Designing a minibinder against an actinomycete polyketide cyclase

This site poses two chemical tasks at once. A helical stretch offers oily side chains bordered by charges, while nearby loops offer small residues and polar backbone. A binder must cover the first without stranding polar groups in the second. The target is an Actinomycetes protein annotated as polyketide cyclase / dehydrase and lipid transport, possibly a single domain of it. Every structure here is computed, and every binding outcome is inferred from those structures rather than measured.

Target sequence: MSHFEITRMTEIDAPLDRVHALVNTLREWERWSPWQDADPDMRQDYSGPASGEGATMHWAGNAKAGEGIMRIVSSAPHLIQVGLTFLKPFKAENTVAFTLEPLGAGEGAGANGDGTRVMWTMTGEQTWFERLMFRVMSMERRLAADFDKGLARLKAEAEAG

Starting binder, 63 residues: MITKEELLEIIKEFNDFKRSVFEYLLENGDEGSLEMLEEYFDVFKRAKKFIKELIIEFLKENQ

Co-folded model of the target and the binder:
Amino acid sequence: MSHFEITRMTEIDAPLDRVHALVNTLREWERWSPWQDADPDMRQDYSGPASGEGATMHWAGNAKAGEGIMRIVSSAPHLIQVGLTFLKPFKAENTVAFTLEPLGAGEGAGANGDGTRVMWTMTGEQTWFERLMFRVMSMERRLAADFDKGLARLKAEAEAG
Amino acid sequence: MITKEELLEIIKEFNDFKRSVFEYLLENGDEGSLEMLEEYFDVFKRAKKFIKELIIEFLKENQ
């Protein structure tokens, strides 16, 4: 077994509470998630609370989008953890964390003097085979690109509101 | 050092992975999925190459 970690970061000119709400509410992900592009018509079924711990979304789309489950496992003011369970075409489980830090005045805060640093981290444990497939499929590079796209969209969404 | 048991498990997982991908495409794919089929065959080819290299290394170290 080996451990992997991918972390990307952005700084957003919006209050922490605004950014937190967009991450903590799974329906809001439709507005910024990089993975929405895989199948614009994919089925997304929401269950559990509207936001926070226990909020759950089951997606099922075309062959490219596949099928899986997203669940907020824990939610705190500065840390939101999301479990990702991929079901089709093949099974995988990953943990995602969003770490939120306030940016004070003079730290690149926006027009209102408030800003938020967001770190999007994905971690997991891998068997020999899973590490092989991760390398063969260039998953680290692909995930990093997806995270950057998602963070850019999250930034745009948070700053518009 | 990879063990014989670990190597056999990798081979089993690779075969299970291939079957799962083919079953999914045959049940849910369409003509628009031909590009994905080619991508998966390339993935399989690369994975086979790495597994072959692991087997060769195992055999050399256990001569």
């Amino acid at each position: 077994m080996s451990h992997f970690e991918i972390t990307r970061m952005t700084e957003i000119d919006a209050p922490l509470d605004r950014v937190h709400a967009l991450v903590n509410t799974l329906r809001e992900w439709e507005r910024w998630s990089p993975w929405q592009d895989a199948d614009p018509d994919m089925r997304q079924d929401y269950s559990g609370p509207a936001s926070g711990e226990g909020a759950t979304m089951h997606w099922a789309g075309n062959a490219k989008a596949g099928e899986g489950i997203m669940r907020i496992v824990s939610s705190a003011p500065h840390l939101i953890q999301v479990g990702l369970t991929f079901l089709k075409p093949f099974k995988a489980e990953n943990t995602v964390a969003f770490t939120l830090e306030p940016l004070g005045a003079g730290e690149g805060a926006g027009a209102n003097g408030d800003g938020t640093r967001v770190m999007w981290t994905m971690t997991g444990e891998q068997t020999w085979f899973e590490r092989l497939m991760f390398r063969v499929m260039s998953m680290e590079r692909r995930l990093a690109a997806d995270f950057d796209k998602g963070l850019a969209r999250l930034k745009a969404e948070a700053e518009a509101g | 050092m990879i063990t014989k048991e670990e190597l056999l498990e990798i081979i089993k997982e690779f075969n299970d992975f291939k079957r799962s991908v083919f079953e999914y495409l045959l049940e849910n794919g369409d003509e628009g999925s031909l590009e994905m089929l080619e991508e998966y065959f390339d993935v399989f080819k690369r994975a086979k190459k790495f597994i072959k290299e692991l087997i060769i290394e195992f055999l050399k170290e256990n001569q």

Each round modifies the current lead, initially the starting binder, and is compared with it. In what follows, residues numbered 61 or higher belong to the target, and lower numbers to the binder.

Round 1. Problem: What does I10M, in the binder's first helix, do? Solution: It is predicted to improve binding and becomes the current lead. Ile10 touches only target Trp128, whereas Met10 also reaches Phe129 and Leu132. A longer, flexible side chain probably fits this hydrophobic patch better. Binder Ile2 also gains contact with Trp128, and Glu13 with Thr127.

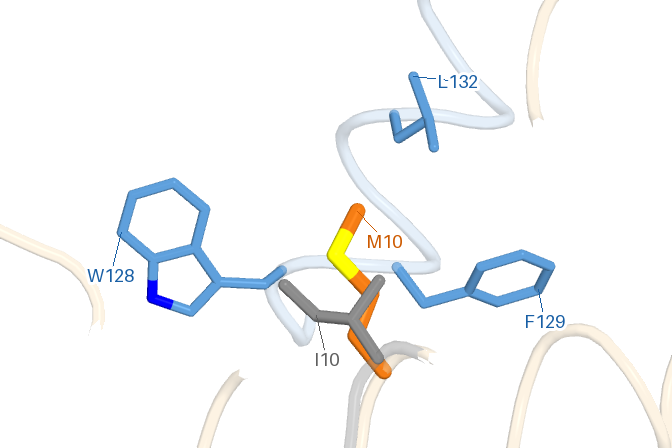
I10M beside Trp128, Phe129 and Leu132, with the old side chain gray, the new one orange and target residues blue. These views use one predicted model apiece and draw its polar contacts as dashes; the text follows the consensus of the predictions, so the two can differ.

Round 2. Problem: How does E6D+Y24P+F50R, spanning both helices, fare? Solution: Computed binding is about unchanged, and the lead stays. Asp6 leaves target Trp128, Pro24 gives up tyrosine's hydrogen bonds to the backbone of Gly61, Asn62 and Gly66, and Arg50 leaves Leu132. The binder shifts, bringing Val21 against Pro89 and Phe90 and pairing Glu35 with Lys64. These gains may offset the losses, but the shift obscures each substitution's effect.

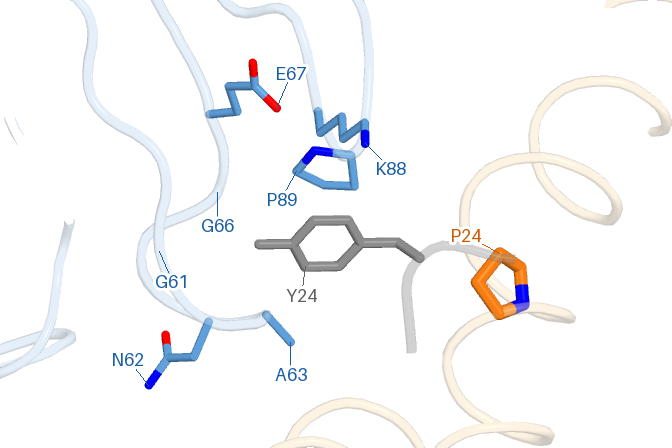
Y24P near target Gly61, Asn62, Ala63, Gly66, Lys88 and Pro89.

Round 3. Problem: What follows from L25M in the first helix? Solution: It is predicted to be neutral and is not kept. Leu25 only grazes target Ala63, while Met25 rests against it. Val21 gains contact with Pro89, but Tyr24 loses its hydrogen bond to Asn62, so the small changes may cancel.

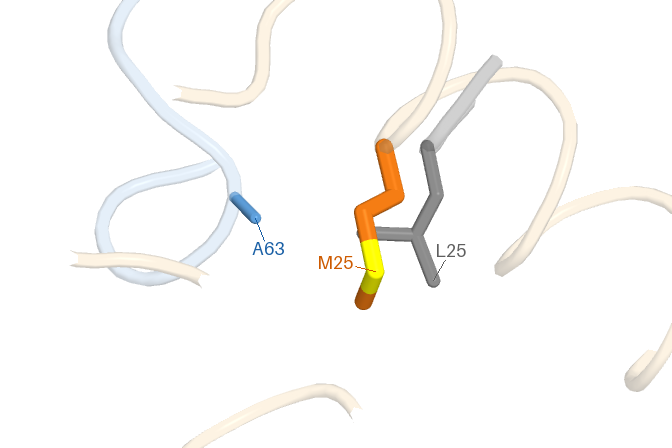
L25M beside target Ala63.

Round 4. Problem: Does F50Y, in the second helix, change anything? Solution: Predicted binding holds level, so Phe50 stays. Tyrosine preserves the contact with target Leu132 and adds a hydrogen bond to Arg135. That bond may gain little over the ones both groups could make with water.

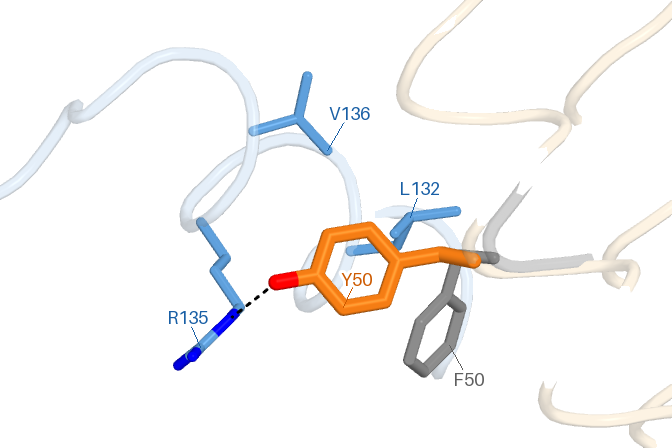
F50Y with target Leu132, Arg135 and Val136.

Round 5. Problem: What is the effect of S33A in the second helix? Solution: The model finds no real difference, and the lead stands. Serine and alanine both just brush target Ala63, so the hydroxyl appears to contribute little.

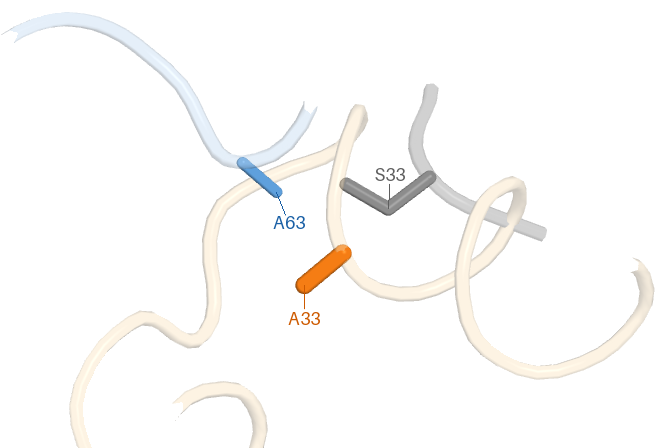
S33A near target Ala63.

Round 6. Problem: How does V21N+Y24F+M36R compare with the lead? Solution: It is expected to be a weaker binder and is dropped. Asn21 puts a polar amide against target Pro89. Phe24 stays against the loops but lacks the hydroxyl for backbone hydrogen bonds. Arg36 trades methionine's contacts with Ala63 and Lys64 for a position near the like-charged Arg142, although Glu39 gains a salt bridge to that arginine. Any of the three substitutions could be responsible.

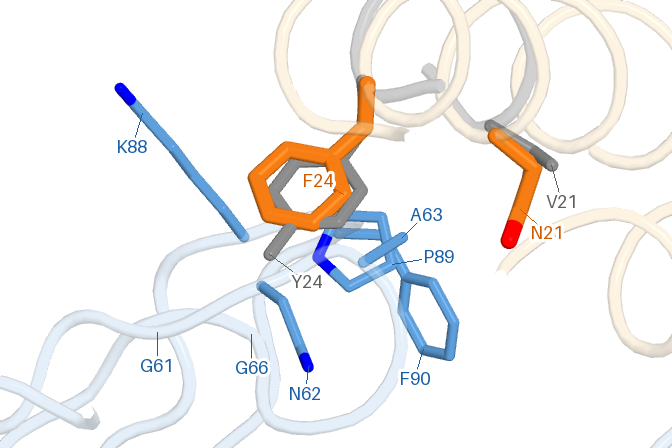
Y24F and V21N near target Gly61, Asn62, Gly66, Pro89 and Phe90.

Round 7. Problem: What happens with F14I+M36L+Y40R? Solution: The combination is predicted to impair binding and is discarded. The model cannot place this binder reliably, so its new contacts are unknown. In the lead, Phe14 meets target Phe129, Met36 meets Ala63 and Lys64, and Tyr40 skims Pro89, Phe90 and Met137. Removing aromatic rings and adding charge near oily residues are plausible causes.

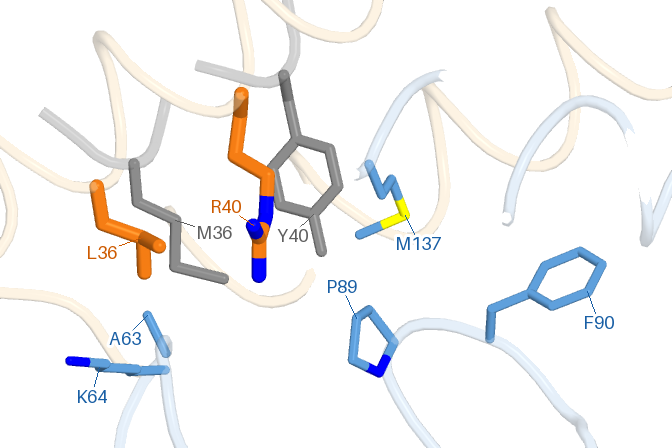
M36L and Y40R with target Ala63, Lys64, Pro89, Phe90 and Met137.

Round 8. Problem: Does R46K, exchanging positive residues in the second helix, matter? Solution: It is predicted to be neutral, and Arg46 remains. Lysine still lies against target Val136 but loses arginine's hydrogen bond to its backbone, suggesting that this bond is dispensable.

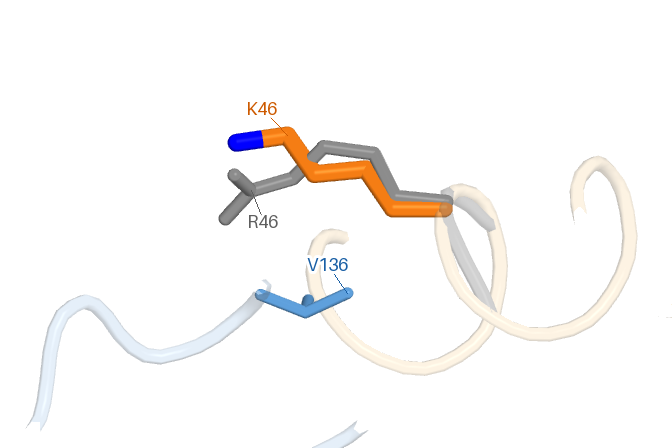
R46K beside target Val136.

Round 9. Problem: What does M10W do in the first helix? Solution: Computed binding goes down, so Met10 stays. Methionine fits against target Trp128, Phe129 and Leu132, whereas the tryptophan variant yields no trustworthy placement. A broad, rigid ring may be too bulky for this space.

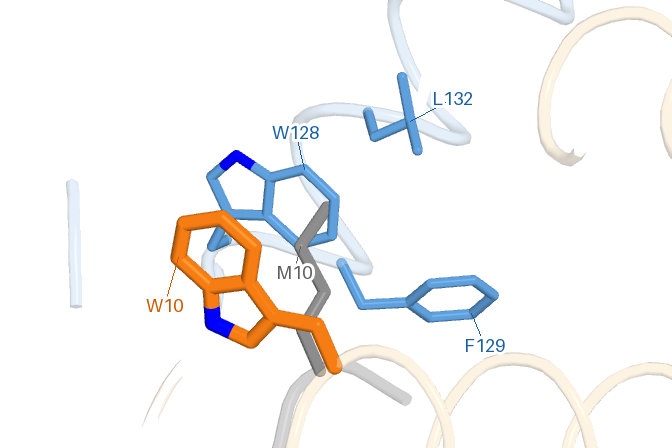
M10W with target Trp128, Phe129 and Leu132.

Round 10. Problem: How does Y24W+V43Y, one substitution per helix, fare? Solution: It is expected to be a much stronger binder and becomes the current lead. Trp24 keeps tyrosine's contacts with target Ala63, Gly66, Lys88 and Pro89, but now hydrogen-bonds to the Ala63 backbone instead. Tyr43 covers Val136 and Met137, as valine does, and adds a hydrogen bond to Arg142. Ser20 also bonds to the Pro89 backbone. Both new rings combine broad surface with a polar group, which plausibly suits this mixed site, but their shares cannot be separated here.

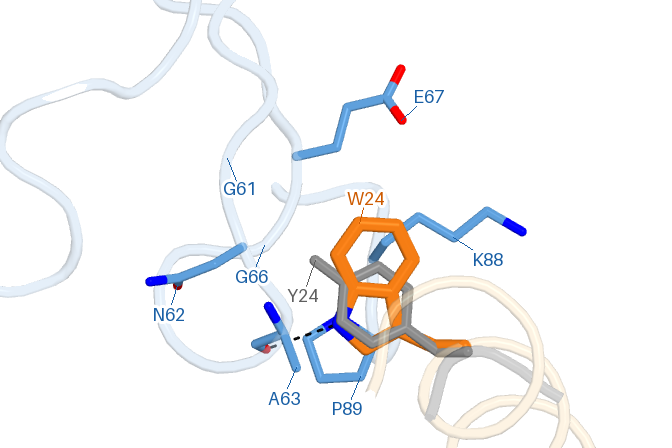
Y24W among target Gly61, Asn62, Ala63, Gly66, Lys88 and Pro89.

Round 11. Problem: What comes of M1S+I2L+N28K, at the N-terminus and in the first helix? Solution: Computed binding goes up, and all three are carried forward. Position 1 stays clear of the target, and Leu2 touches Trp128 as Ile2 does. Where Asn28 hardly reaches Ala63, the longer Lys28 lies along Asn62 and Ala63 and hydrogen-bonds to the Gly61 backbone. Asp30 gains a bond to the Ala63 backbone and Glu35 a salt bridge to Lys64, while Glu6 leaves Trp128. A closer grip on this loop is the likely cause, though Lys28 is not tested alone.

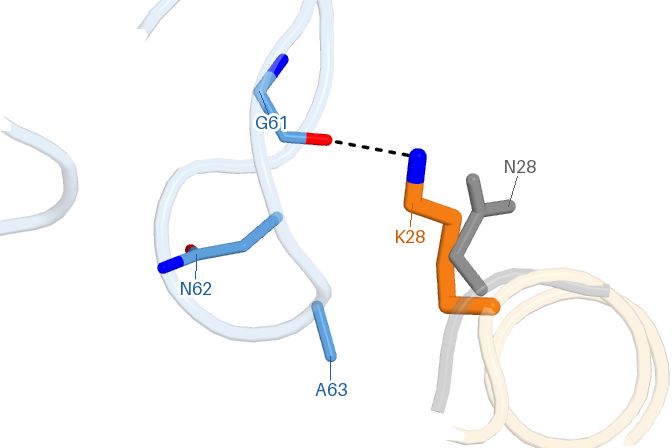
N28K beside target Gly61, Asn62 and Ala63.

Round 12. Problem: What does F14I+V21F do to the first helix's fit? Solution: This variant is less likely to bind, by the model, and is set aside. Ile14 still touches target Phe129, and Phe21 meets Phe90 more fully than valine does. However, Ser20 loses its hydrogen bond to Pro89, and Lys28 its bond to Gly61. Moving bulk along the helix may unseat it from the loops.

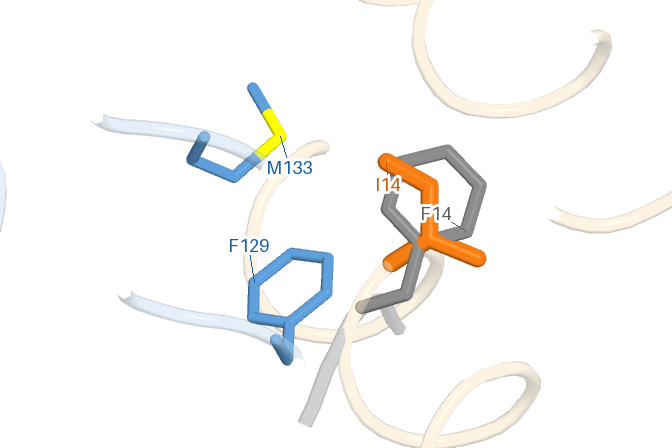
F14I near target Phe129 and Met133.

Round 13. Problem: What is the effect of Y43E in the second helix? Solution: It is predicted to be deleterious, and Tyr43 stays. Glutamate turns the hydrogen bond with target Arg142 into a salt bridge and still touches Val136 and Met137, but Tyr40 loses Phe90 and Met137. The charge pair probably cannot repay losing a ring and placing a carboxylate beside oily residues.

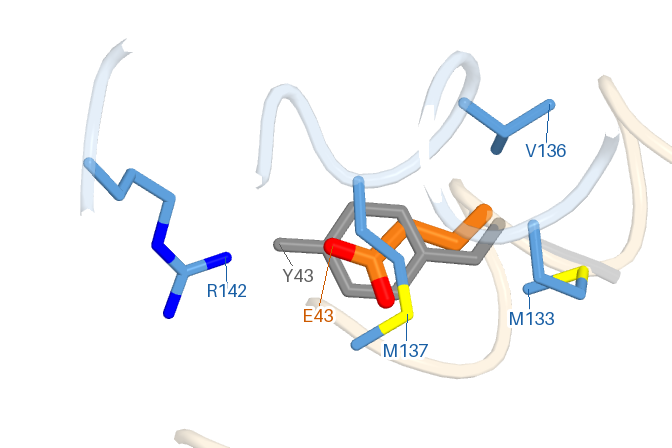
Y43E with target Met133, Val136, Met137 and Arg142.

Round 14. Problem: How does E13H+K28W+Y43T compare? Solution: It is expected to be a far weaker binder and is not kept. His13 retains target Phe129 but loses glutamate's hydrogen bond to Thr127. Trp28 lies on the loop without lysine's bond to Gly61. Little Thr43 only skims Met133, Val136 and Met137 and misses Arg142. Ser20 and Asp30 lose their backbone bonds too, so the damage seems widely spread.

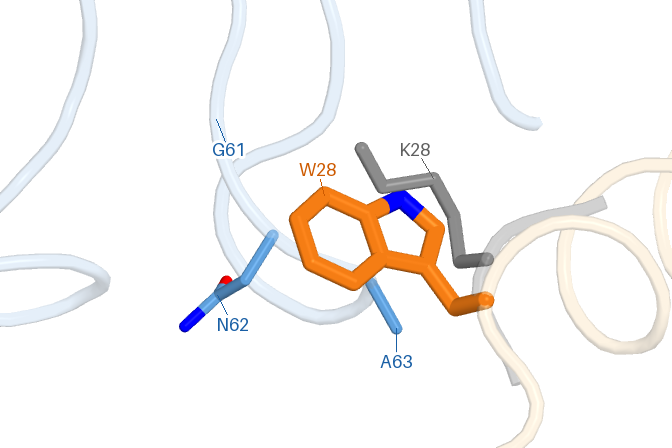
K28W beside target Gly61, Asn62 and Ala63.

Round 15. Problem: What follows from E13K+F17Y+I51D? Solution: Computed binding falls sharply, and the lead stays. No dependable complex emerges, so only the old contacts offer clues. Glu13 bonds to target Thr127, Phe17 nestles against Phe90, Phe129 and Met133, and Ile51 touches Leu132. A hydroxyl and a carboxylate at those last two hydrophobic positions may be costly, even if Lys13 could suit nearby Glu130.

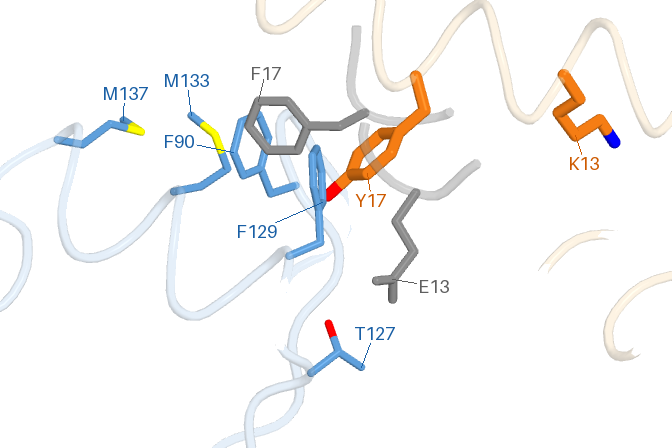
F17Y and E13K near target Phe90, Thr127, Phe129 and Met133.

Round 16. Problem: Does I51A, in the second helix, make a difference? Solution: It is predicted to impair binding, so Ile51 is retained. Alanine is too short to reach target Leu132. Met10 also loses Trp128 and Tyr40 loses Phe90, although Phe44 gains Met133. Isoleucine's bulk seems to help seat the binder.

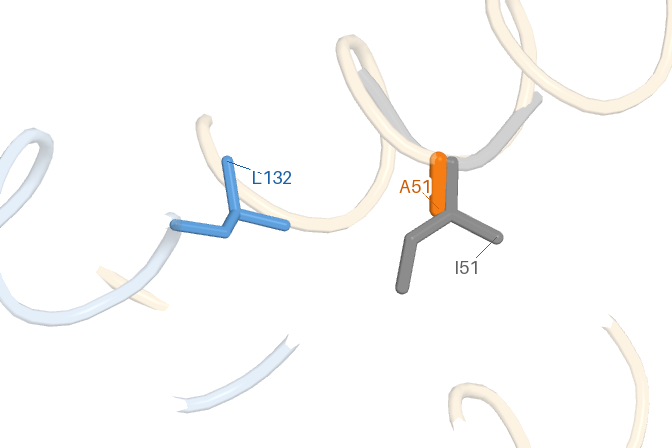
I51A beside target Leu132.

Round 17. Problem: What does Y43F, removing one hydroxyl, do? Solution: It is predicted to be strongly deleterious and is dropped. Phe43 keeps target Val136 and Met137 and adds Phe129, Leu132 and Met133, but loses the hydrogen bond to Arg142, which now pairs with Glu39. Ser20, Asp30 and Tyr40 each lose a loop contact. The hydroxyl may hold the ring in a position that suits the whole interface.

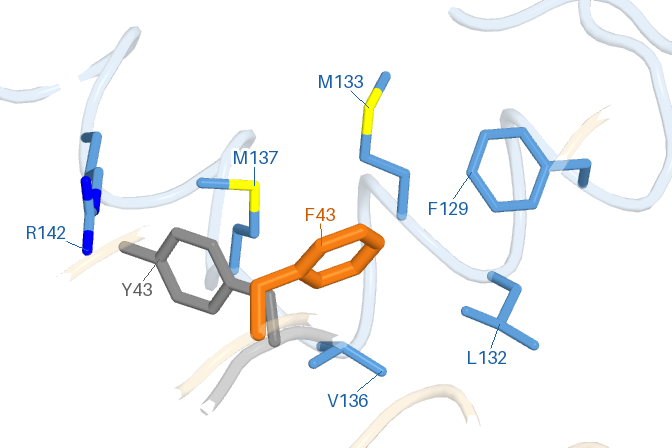
Y43F with target Phe129, Leu132, Met133, Val136, Met137 and Arg142.

Round 18. Problem: How does G32F+R46K fare in the second helix? Solution: Predicted binding is essentially the same, and neither is adopted. Gly32 barely reaches the target loop, whereas Phe32 leans on Asn62 and Lys64. Lys46 again keeps Val136 without the backbone bond. A ring against these polar side chains apparently adds little.

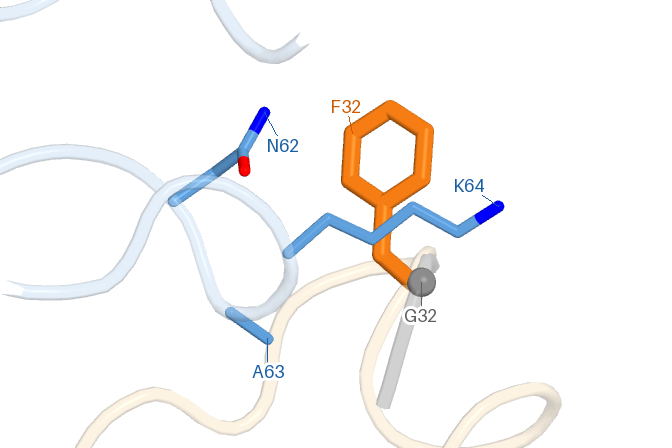
G32F near target Asn62, Ala63 and Lys64.

Round 19. Problem: What is the result of L25V+E35A+F50Y? Solution: The variant is about as likely to bind, by the model, and the lead stays. Val25 gives up leucine's faint touch on target Ala63, Ala35 forfeits the Lys64 salt bridge, and Tyr50 keeps Leu132 and Val136. Ser20 and Asp30 lose their backbone bonds, but new salt bridges, Glu27 to Lys88 and Glu39 to Arg142, may compensate.

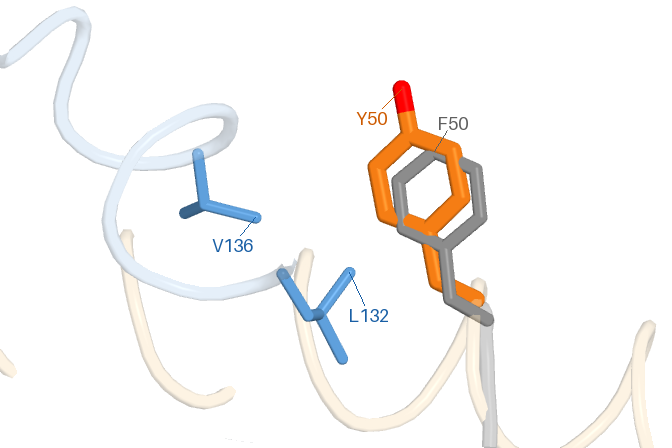
F50Y with target Leu132 and Val136.

The best design is the lead from round 11, carrying M1S+I2L+I10M+Y24W+N28K+V43Y. Its interface is modelled with confidence, and it is expected to bind far more strongly than the start.

Final binder: SLTKEELLEMIKEFNDFKRSVFEWLLEKGDEGSLEMLEEYFDYFKRAKKFIKELIIEFLKENQ

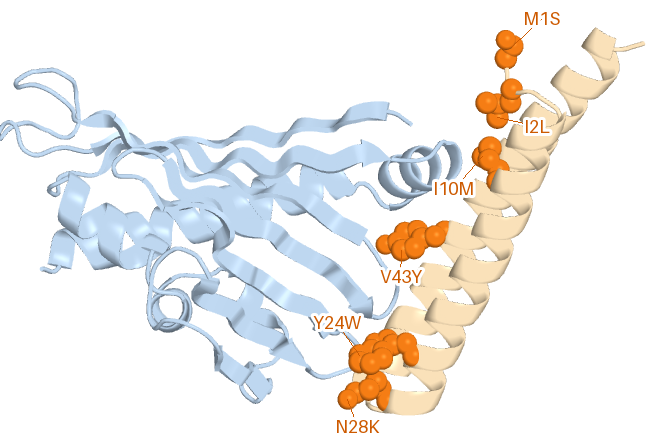
The final complex, with the target pale blue, the binder pale orange and side chains that differ from the start as orange spheres.

On the target's helical patch, the predictions favor well-fitted hydrophobic side chains. Methionine at binder position 10 suits Trp128 and Phe129 better than isoleucine or tryptophan, and Leu132 prefers isoleucine to alanine at 51. Phe14 and Phe17 also cover Phe129, though they are changed only in combinations. Position 43 favors tyrosine, with its ring against Val136 and Met137 and its hydroxyl toward Arg142.

At the loops, the predictions favor side chains that both cover surface and donate hydrogen bonds to backbone: Trp24 to Ala63 and Lys28 to Gly61, each introduced alongside other substitutions. Ser20 and Asp30 support them. Positions 25, 32, 33, 46 and 50 tolerate the changes tried without predicted gain.

The modelled results advise against excess bulk at 10, trimming 51, and replacing Tyr43 with glutamate or phenylalanine. Less certainly, they discourage new charges at 36, 40 and 51. An added contact or salt bridge is not enough to raise predicted binding, and the favored designs hold the loops and the helical patch together.